# A nanobody against a phage gp6-like head-tail connector protein

The starting design is a 123-residue nanobody that meets its target, a phage gp6-like head-tail connector protein, with all three CDR loops.

Target sequence: MTDYAFYMTVYLGDSIPQEDFDRLAKRAEEQIARYKRIYRVDAPDANSENMAICAMADALYYFETAQNGGIVTSSSIGSVSSSQKTDAIDISPKAQAAELYRCACQYLDIYRGCSLC

Starting nanobody: QVQLVESGGGLAQAGGSLRLSCAASGRISSTLRVAWFRQPPGKEREFVAAGSLYGVRSYYADSVKGRFTISRDNAKNTVYLQMNSLKPEDTAVYYCAAREGHLSYDEEEYDYWGQGTQVTVSS

Residues are numbered sequentially along each chain, without an antibody numbering scheme. CDR1 lies against the target's helical residues A59, Y62, E99 and R102. CDR2 follows a target loop through L12, G13, D14 and S15, while the binder's framework residue R72 forms a salt bridge with that D14. CDR3 meets the target's Y11, L12, M51, R102 and Y107.

All structures and binding effects here are model predictions, and none is an experimental finding. Each step makes one or more swaps in the binder's parent sequence, meaning the best design up to that point.

## Contacts across the three CDRs

Problem 1. In CDR2, R57 rests against the target's M8 and D14 and hydrogen-bonds to the backbone of G13 and D14. In CDR3, Y105 leans on the target's L12. Is R57->I + Y105->W expected to increase affinity?

Solution. No; a large decrease is expected, and the model cannot place the binder reliably. Branched isoleucine may fit poorly along the target loop, or tryptophan may be too bulky, but the pair cannot be separated.

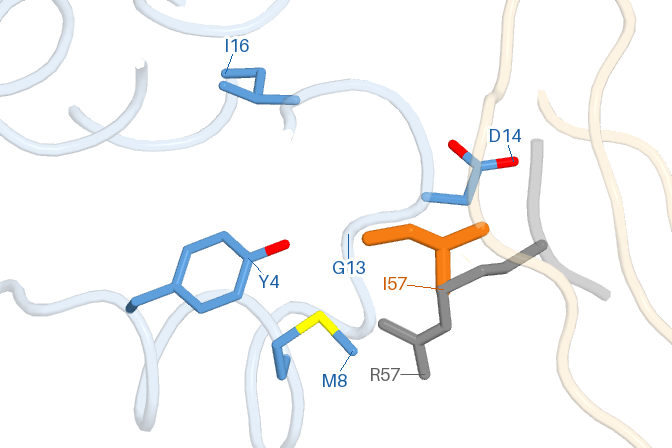
R57->I near the target's M8, G13 and D14, with the old side chain gray, the new one orange and target residues blue. Throughout, dashed lines are the polar contacts of just the one model drawn; the text goes by what most predictions agree on, which may be fewer bonds.

Problem 2. S29 in CDR1 hydrogen-bonds to the target's R102. Would replacing the parent sequence with the S29->Q variant improve our hit?

Solution. No, it is a predicted setback. Glutamine touches R102 without the hydrogen bond, perhaps because its polar end reaches too far. The binder's L103 also loses a backbone bond with the target's Y11.

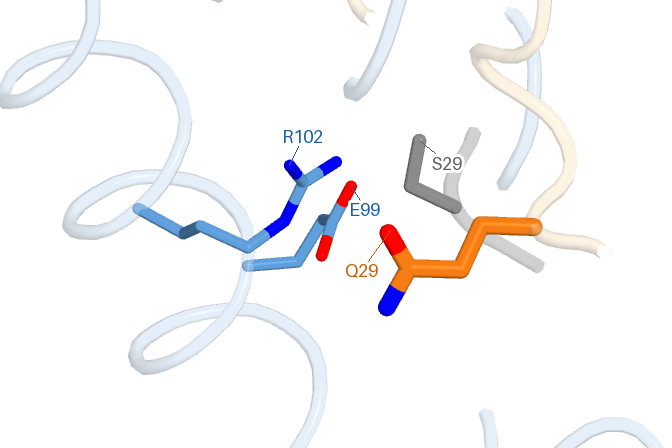
S29->Q beside the target's E99 and R102.

Problem 3. S30 in CDR1 contacts the target's A59, Y62 and E99, bonding to E99 through both side chain and backbone. V56 in CDR2 makes a backbone hydrogen bond with the target's D14. What does S30->Y + V56->Y do to binding?

Solution. It strengthens predicted binding, and both swaps enter the parent sequence. Y30 keeps the same partners and a hydrogen bond to E99, though not the backbone one. Y56 retains its backbone bond, lies against D14 and S15, and bonds to the target's I16 backbone. The larger rings plausibly bury enough surface to offset losses elsewhere: the binder's T31 and E100 release the target's R102, and its Y54 leaves Y62. Neither swap can take the credit alone.

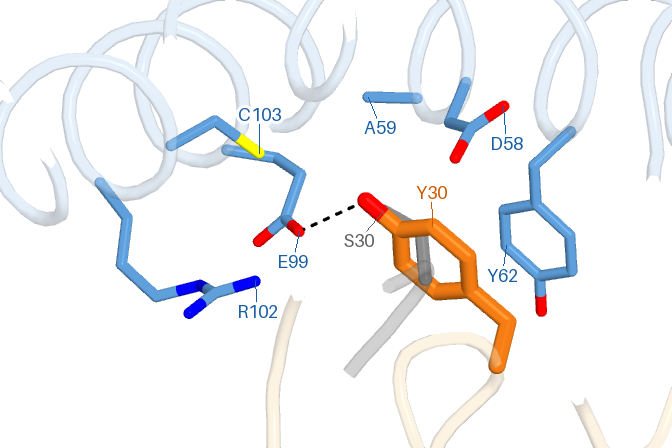
S30->Y among the target's A59, Y62 and E99.

Problem 4. L103 in CDR3 sits against the target's L12. Is L103->I an upgrade?

Solution. Yes, a predicted upgrade, and I103 is carried forward. It touches the same L12, so the contacts do not explain the gain. Branching nearer the backbone may steady the loop or improve the hydrophobic fit.

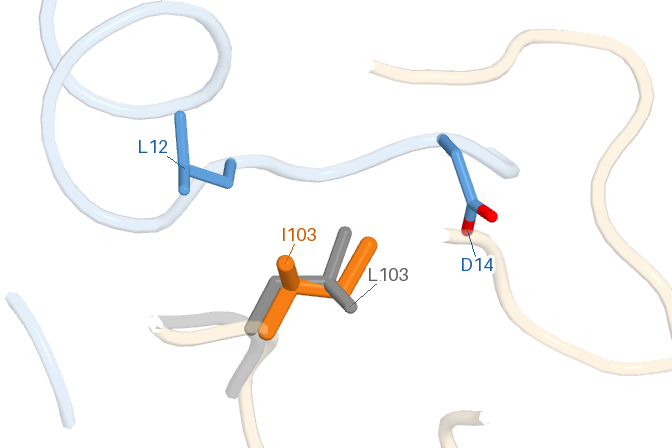
L103->I near the target's L12 and D14.

## Around the target's D14 loop

Problem 5. In the current parent sequence, R33 of CDR1 hydrogen-bonds to the target's Y11 and forms a salt bridge with D58. Y59 of CDR2 covers the target's L12 and G13 and bonds to the M8 and G13 backbone. Is R33->H + Y59->T expected to increase affinity?

Solution. No; a large decrease is expected. The binder shifts, H33 bonds to D14 instead, and T59 finds no lasting partner. The binder's H102 gains a bond to the Y11 backbone, but R72 loses its salt bridge with D14. Both replacements are probably too short to do their predecessors' work.

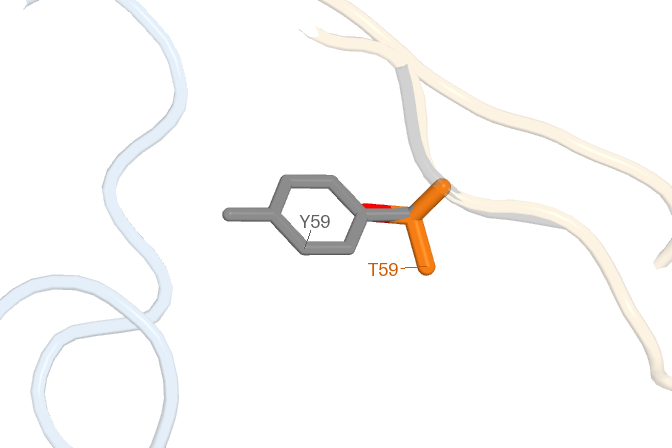
Y59->T, with the old binder laid onto the new pose and no target residue close enough to draw.

Problem 6. G55 in CDR2 only grazes the target's D14 and S15. Would moving to the G55->I variant improve our hit?

Solution. No, the model predicts a setback. Isoleucine merely brushes D14, and the pose changes. The binder's R33 turns from the target's Y11 toward D14 and S15, R57 loses its bond to G13, and R72 lets go of D14. This turn may need glycine's small size or backbone freedom.

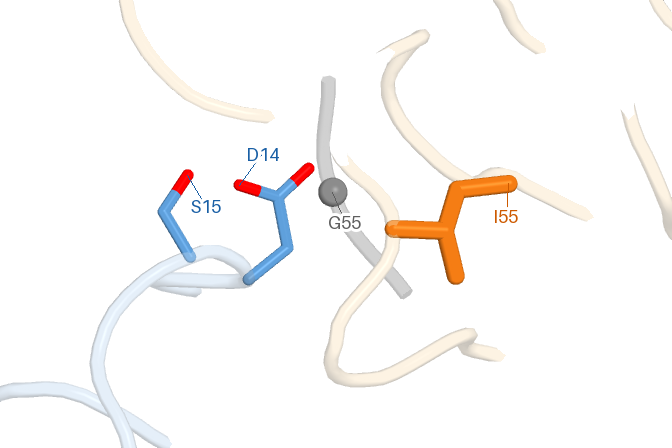
G55->I beside the target's D14 and S15.

Problem 7. G51 in CDR2 lies at the edge of contact with the target's D14. What does G51->A do to binding?

Solution. Nothing notable; predicted binding holds steady, and the parent sequence keeps glycine. Alanine is just as marginal a contact, so its methyl group seems to fit without contributing.

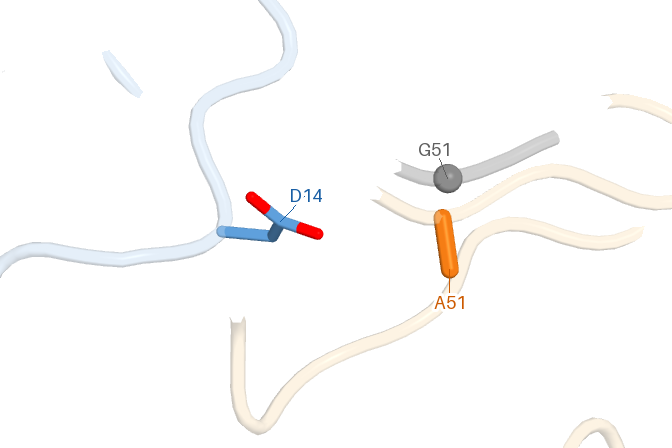
G51->A near the target's D14.

Problem 8. The binder's Y59 lies over the target's L12 and G13 and hydrogen-bonds to the M8 and G13 backbone. Is Y59->F an upgrade?

Solution. No, more of a predicted sidegrade, and it is not kept. Phenylalanine gives up those bonds but covers L12, G13 and D14, while the binder's S52 gains a bond to the target's S15. The ring appears to matter more than its hydroxyl.

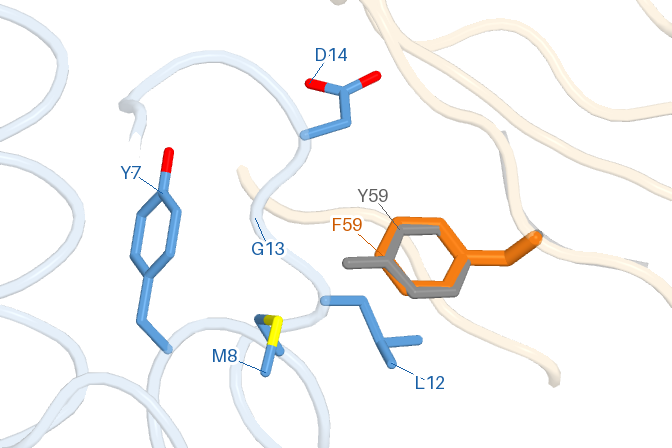
Y59->F near the target's M8, L12, G13 and D14.

Problem 9. The binder's R57 now contacts the target's M8 and D14 and bonds to Y4 and the G13 backbone. Nearby, Y59 still meets M8, L12 and G13. Is R57->T + Y59->E expected to increase affinity?

Solution. No; a sharp decrease is expected. In a shifted pose, T57 bonds only to the D14 backbone and E59 has no stable contact. The binder's R33 trades Y11 for D14, R72 loses D14, and H102 gains a bond to the Y11 backbone. Removing two large side chains probably uncovers the loop, and glutamate may be unwelcome near acidic D14.

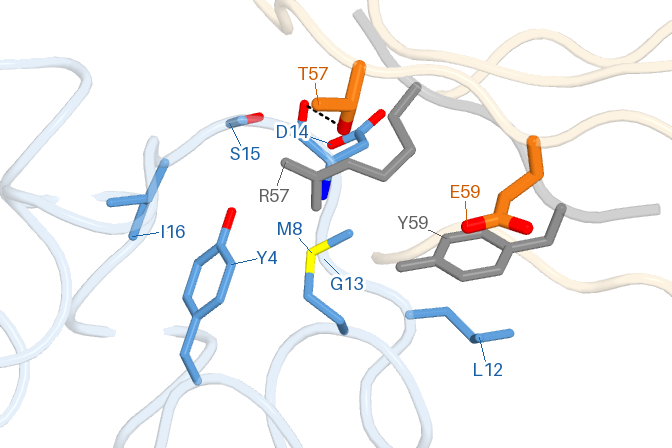
R57->T + Y59->E along the target's M8, L12, G13 and D14.

## The helical face near E99

Problem 10. The binder's Y30 rests against the target's A59, Y62 and E99 and hydrogen-bonds to E99. Y54 in CDR2 just skims the target's S15. Would adopting Y30->K + Y54->F improve our hit?

Solution. No, it is a major predicted setback, with no trustworthy pose. Lysine might seem suited to acidic E99, but it lacks a ring's broad surface. That is a plausible cause, although the swap at 54 cannot be ruled out.

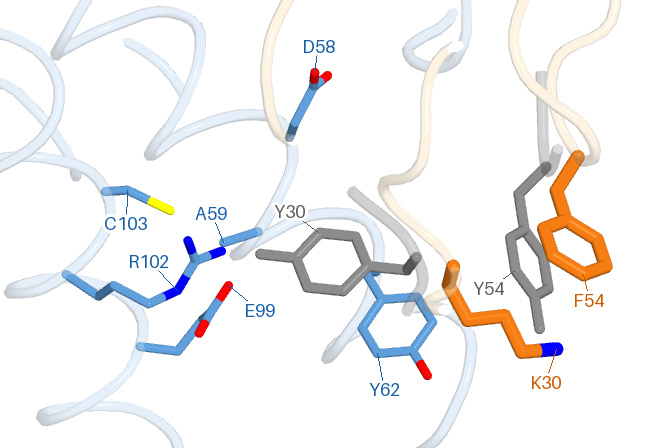
Y30->K + Y54->F, shown with the target's A59, Y62 and E99.

Problem 11. T31 in CDR1 is in only faint contact with the target's E99 and R102. What does T31->N do to binding?

Solution. It weakens predicted binding. Asparagine makes the same faint contacts, and the binder's E100 even gains a backbone bond to the target's Q106. The contacts leave this loss unexplained.

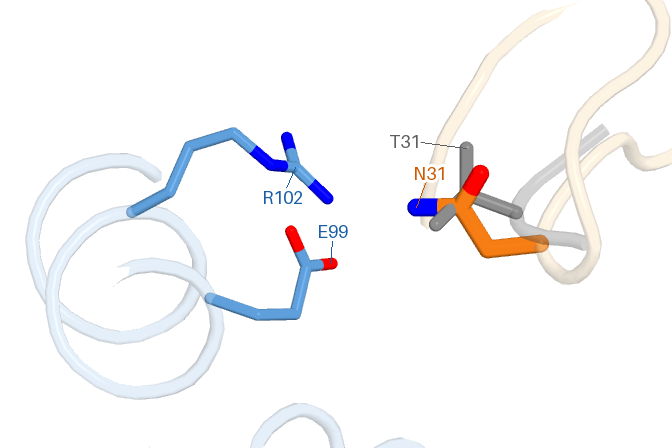
T31->N near the target's E99 and R102.

Problem 12. The binder's Y30 spans the target's A59, Y62 and E99, with a hydrogen bond to E99. Is Y30->N an upgrade?

Solution. No, a large predicted downgrade. Asparagine retains only Y62. The binder's T31 and E100 regain the target's R102, but Y59 loses its bond to M8 and R72 its salt bridge to D14. This single swap suggests that filling the helical patch matters more than engaging R102.

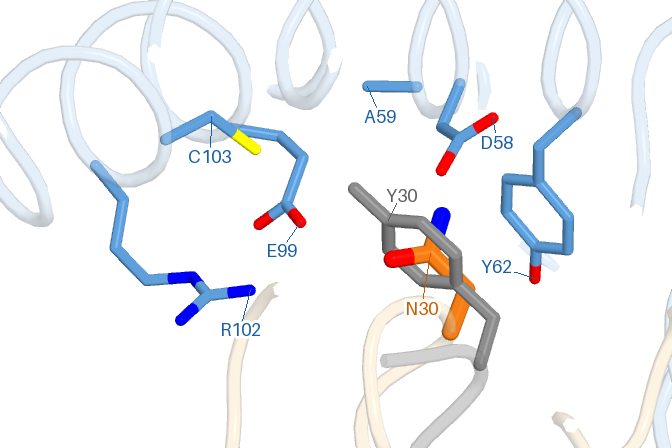
Y30->N among the target's A59, Y62 and E99.

## CDR3 beside Q106, Y107 and L12

Problem 13. G101 in CDR3 hardly reaches the target's Q106 and Y107. Is G101->K expected to increase affinity?

Solution. Yes, an increase is expected, and K101 joins the parent sequence. Lysine lies along both residues and hydrogen-bonds to the Q106 backbone, while the binder's E100 gains a backbone bond to Q106. The long chain probably covers surface that glycine leaves bare, with no salt bridge involved.

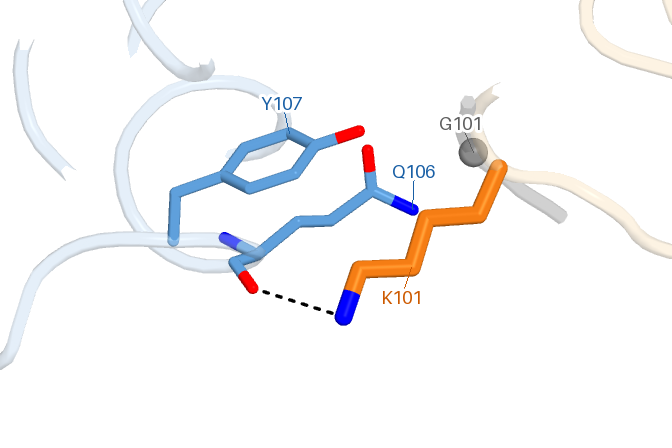
G101->K beside the target's Q106 and Y107.

Problem 14. The binder's Y105 leans against the target's L12. Would switching to the Y105->F variant improve our hit?

Solution. No, it is predicted to be a lateral change, so tyrosine stays. Phenylalanine keeps the L12 contact, suggesting that this nonpolar partner needs no hydroxyl.

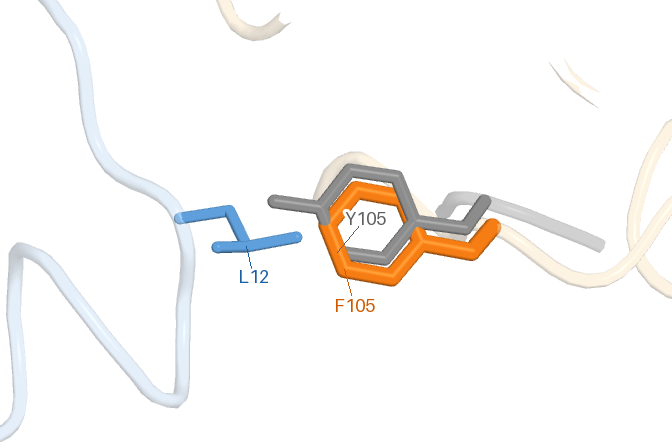
Y105->F beside the target's L12.

Problem 15. The binder's I103 also presses against the target's L12. What does I103->P do to binding?

Solution. It greatly weakens predicted binding. Proline still touches L12, but the binder's R33 loses the target's Y11 and R72 loses D14. Proline restricts the backbone and lacks an amide hydrogen, so it may distort CDR3 and disturb contacts farther away.

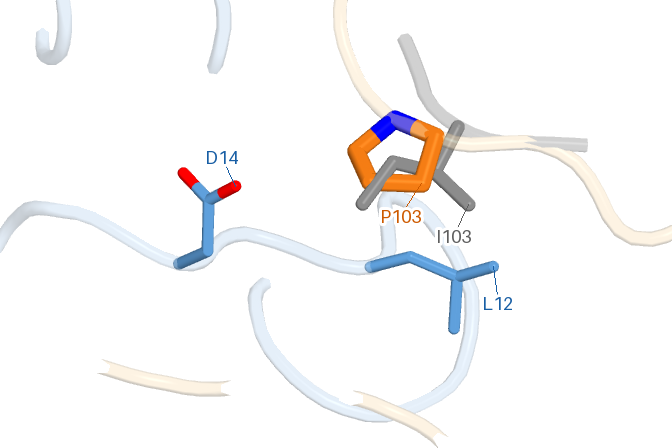
I103->P near the target's L12 and D14.

## The D14 loop and its flanking helices

Problem 16. The binder's Y56 now stretches over the target's D14, S15, I16 and P17. It bonds to Y4 and the I16 backbone, and pairs backbone to backbone with D14. Is Y56->F an upgrade?

Solution. No, a predicted sidegrade that is not carried forward. Phenylalanine keeps the packing and the D14 bond but loses the bonds to Y4 and I16. Again, the ring seems to do most of the work.

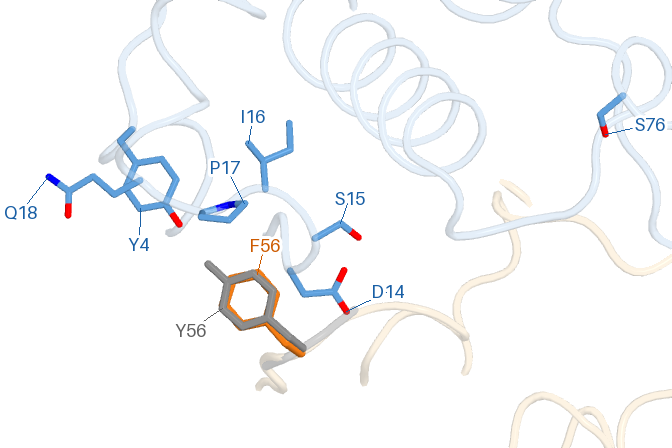
Y56->F near the target's Y4, D14, S15, I16 and P17.

Problem 17. The binder's R57 rests against the target's M8 and D14, and the backbone of its E100 bonds to the target's Q106. Is R57->Y + E100->T expected to increase affinity?

Solution. No; little change is expected, and the parent sequence stands. Y57 keeps both contacts and adds a backbone bond with D14, T100 keeps the Q106 bond, and the binder's Y59 settles against M8. Neither charge appears essential, although opposing effects could cancel.

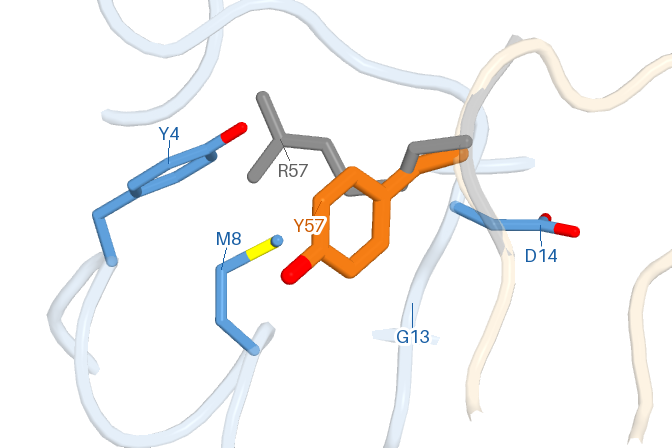
R57->Y near the target's Y4, M8, G13 and D14.

Problem 18. The binder's R33 hydrogen-bonds to the target's Y11 and forms a salt bridge with D58. Would taking the R33->N variant improve our hit?

Solution. No, a setback is predicted. Asparagine holds no consistent contact with the target. It probably lacks both the reach and the positive charge that this site calls for.

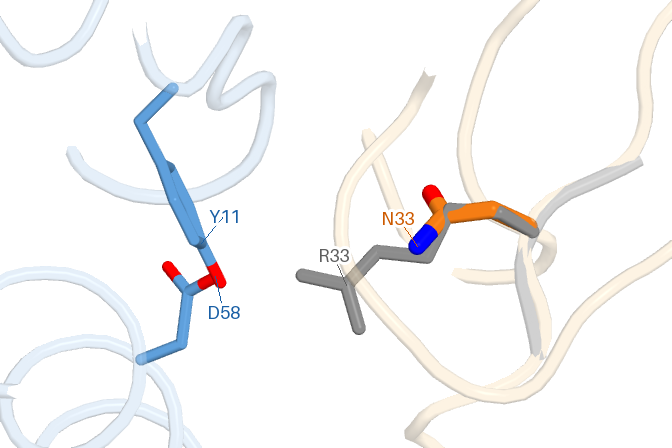
R33->N near the target's Y11 and D58.

Problem 19. The binder's Y54 now touches the target's Y62, while its Y59 covers L12 and G13 and bonds to the M8 and G13 backbone. What does Y54->E + Y59->M do to binding?

Solution. It weakens predicted binding. E54 has no persistent partner, and M59 keeps only L12. The binder's R33 exchanges its Y11 bond for a salt bridge with D14, R72 loses D14, and K101 loses its bond to Q106. Losing either ring could be responsible.

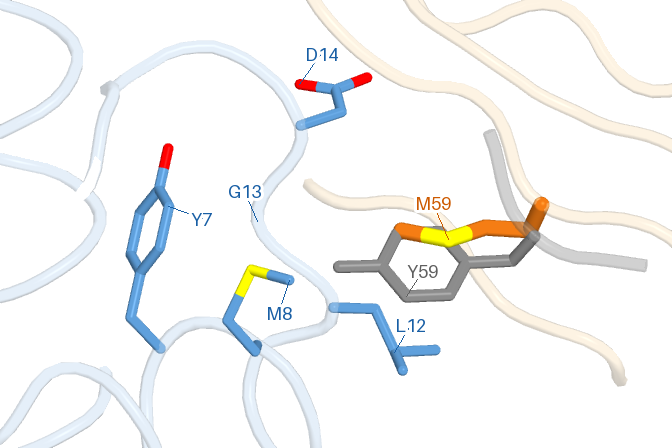
Y59->M near the target's M8, L12, G13 and D14.

## What the target wants from a binder

The best design comes from step 13 and carries S30->Y + V56->Y + L103->I + G101->K. Its predicted binding is far better than that of the start, and its interface is modelled with confidence.

Final nanobody: QVQLVESGGGLAQAGGSLRLSCAASGRISYTLRVAWFRQPPGKEREFVAAGSLYGYRSYYADSVKGRFTISRDNAKNTVYLQMNSLKPEDTAVYYCAAREKHISYDEEEYDYWGQGTQVTVSS

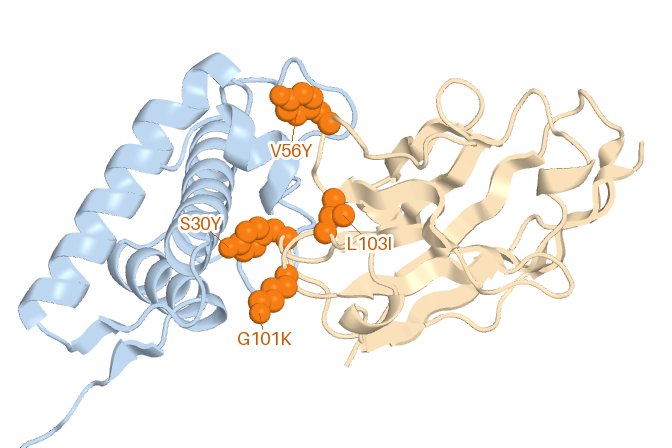
The final complex, with the target pale blue, the binder pale orange and side chains that differ from the start as orange spheres.

On the target's helices, the predictions favor tyrosine at binder position 30 to cover A59, Y62 and E99, and long, positive R33 to reach Y11 and D58. In CDR3, they favor lysine at 101 along the target's Q106 and Y107, with isoleucine at 103 and tyrosine or phenylalanine at 105 against L12. The binder's H102 contacts the target's Y11, M51 and Y107, though no swap tests it.

Along the target's D14 loop, they favor aromatic rings at binder positions 56 and 59, where either hydroxyl alone is dispensable, and probably a large side chain such as arginine or tyrosine at 57. The binder's S52 and R72 hold D14, and every variant that loses the R72 salt bridge fares worse, although that may be a symptom of a disturbed fit.

The predictions disfavor glutamine at binder position 29, asparagine at 30, 31 or 33, isoleucine at 55 and proline at 103. Removing the ring at 54 or 59 also looks risky, though that evidence comes only from paired swaps.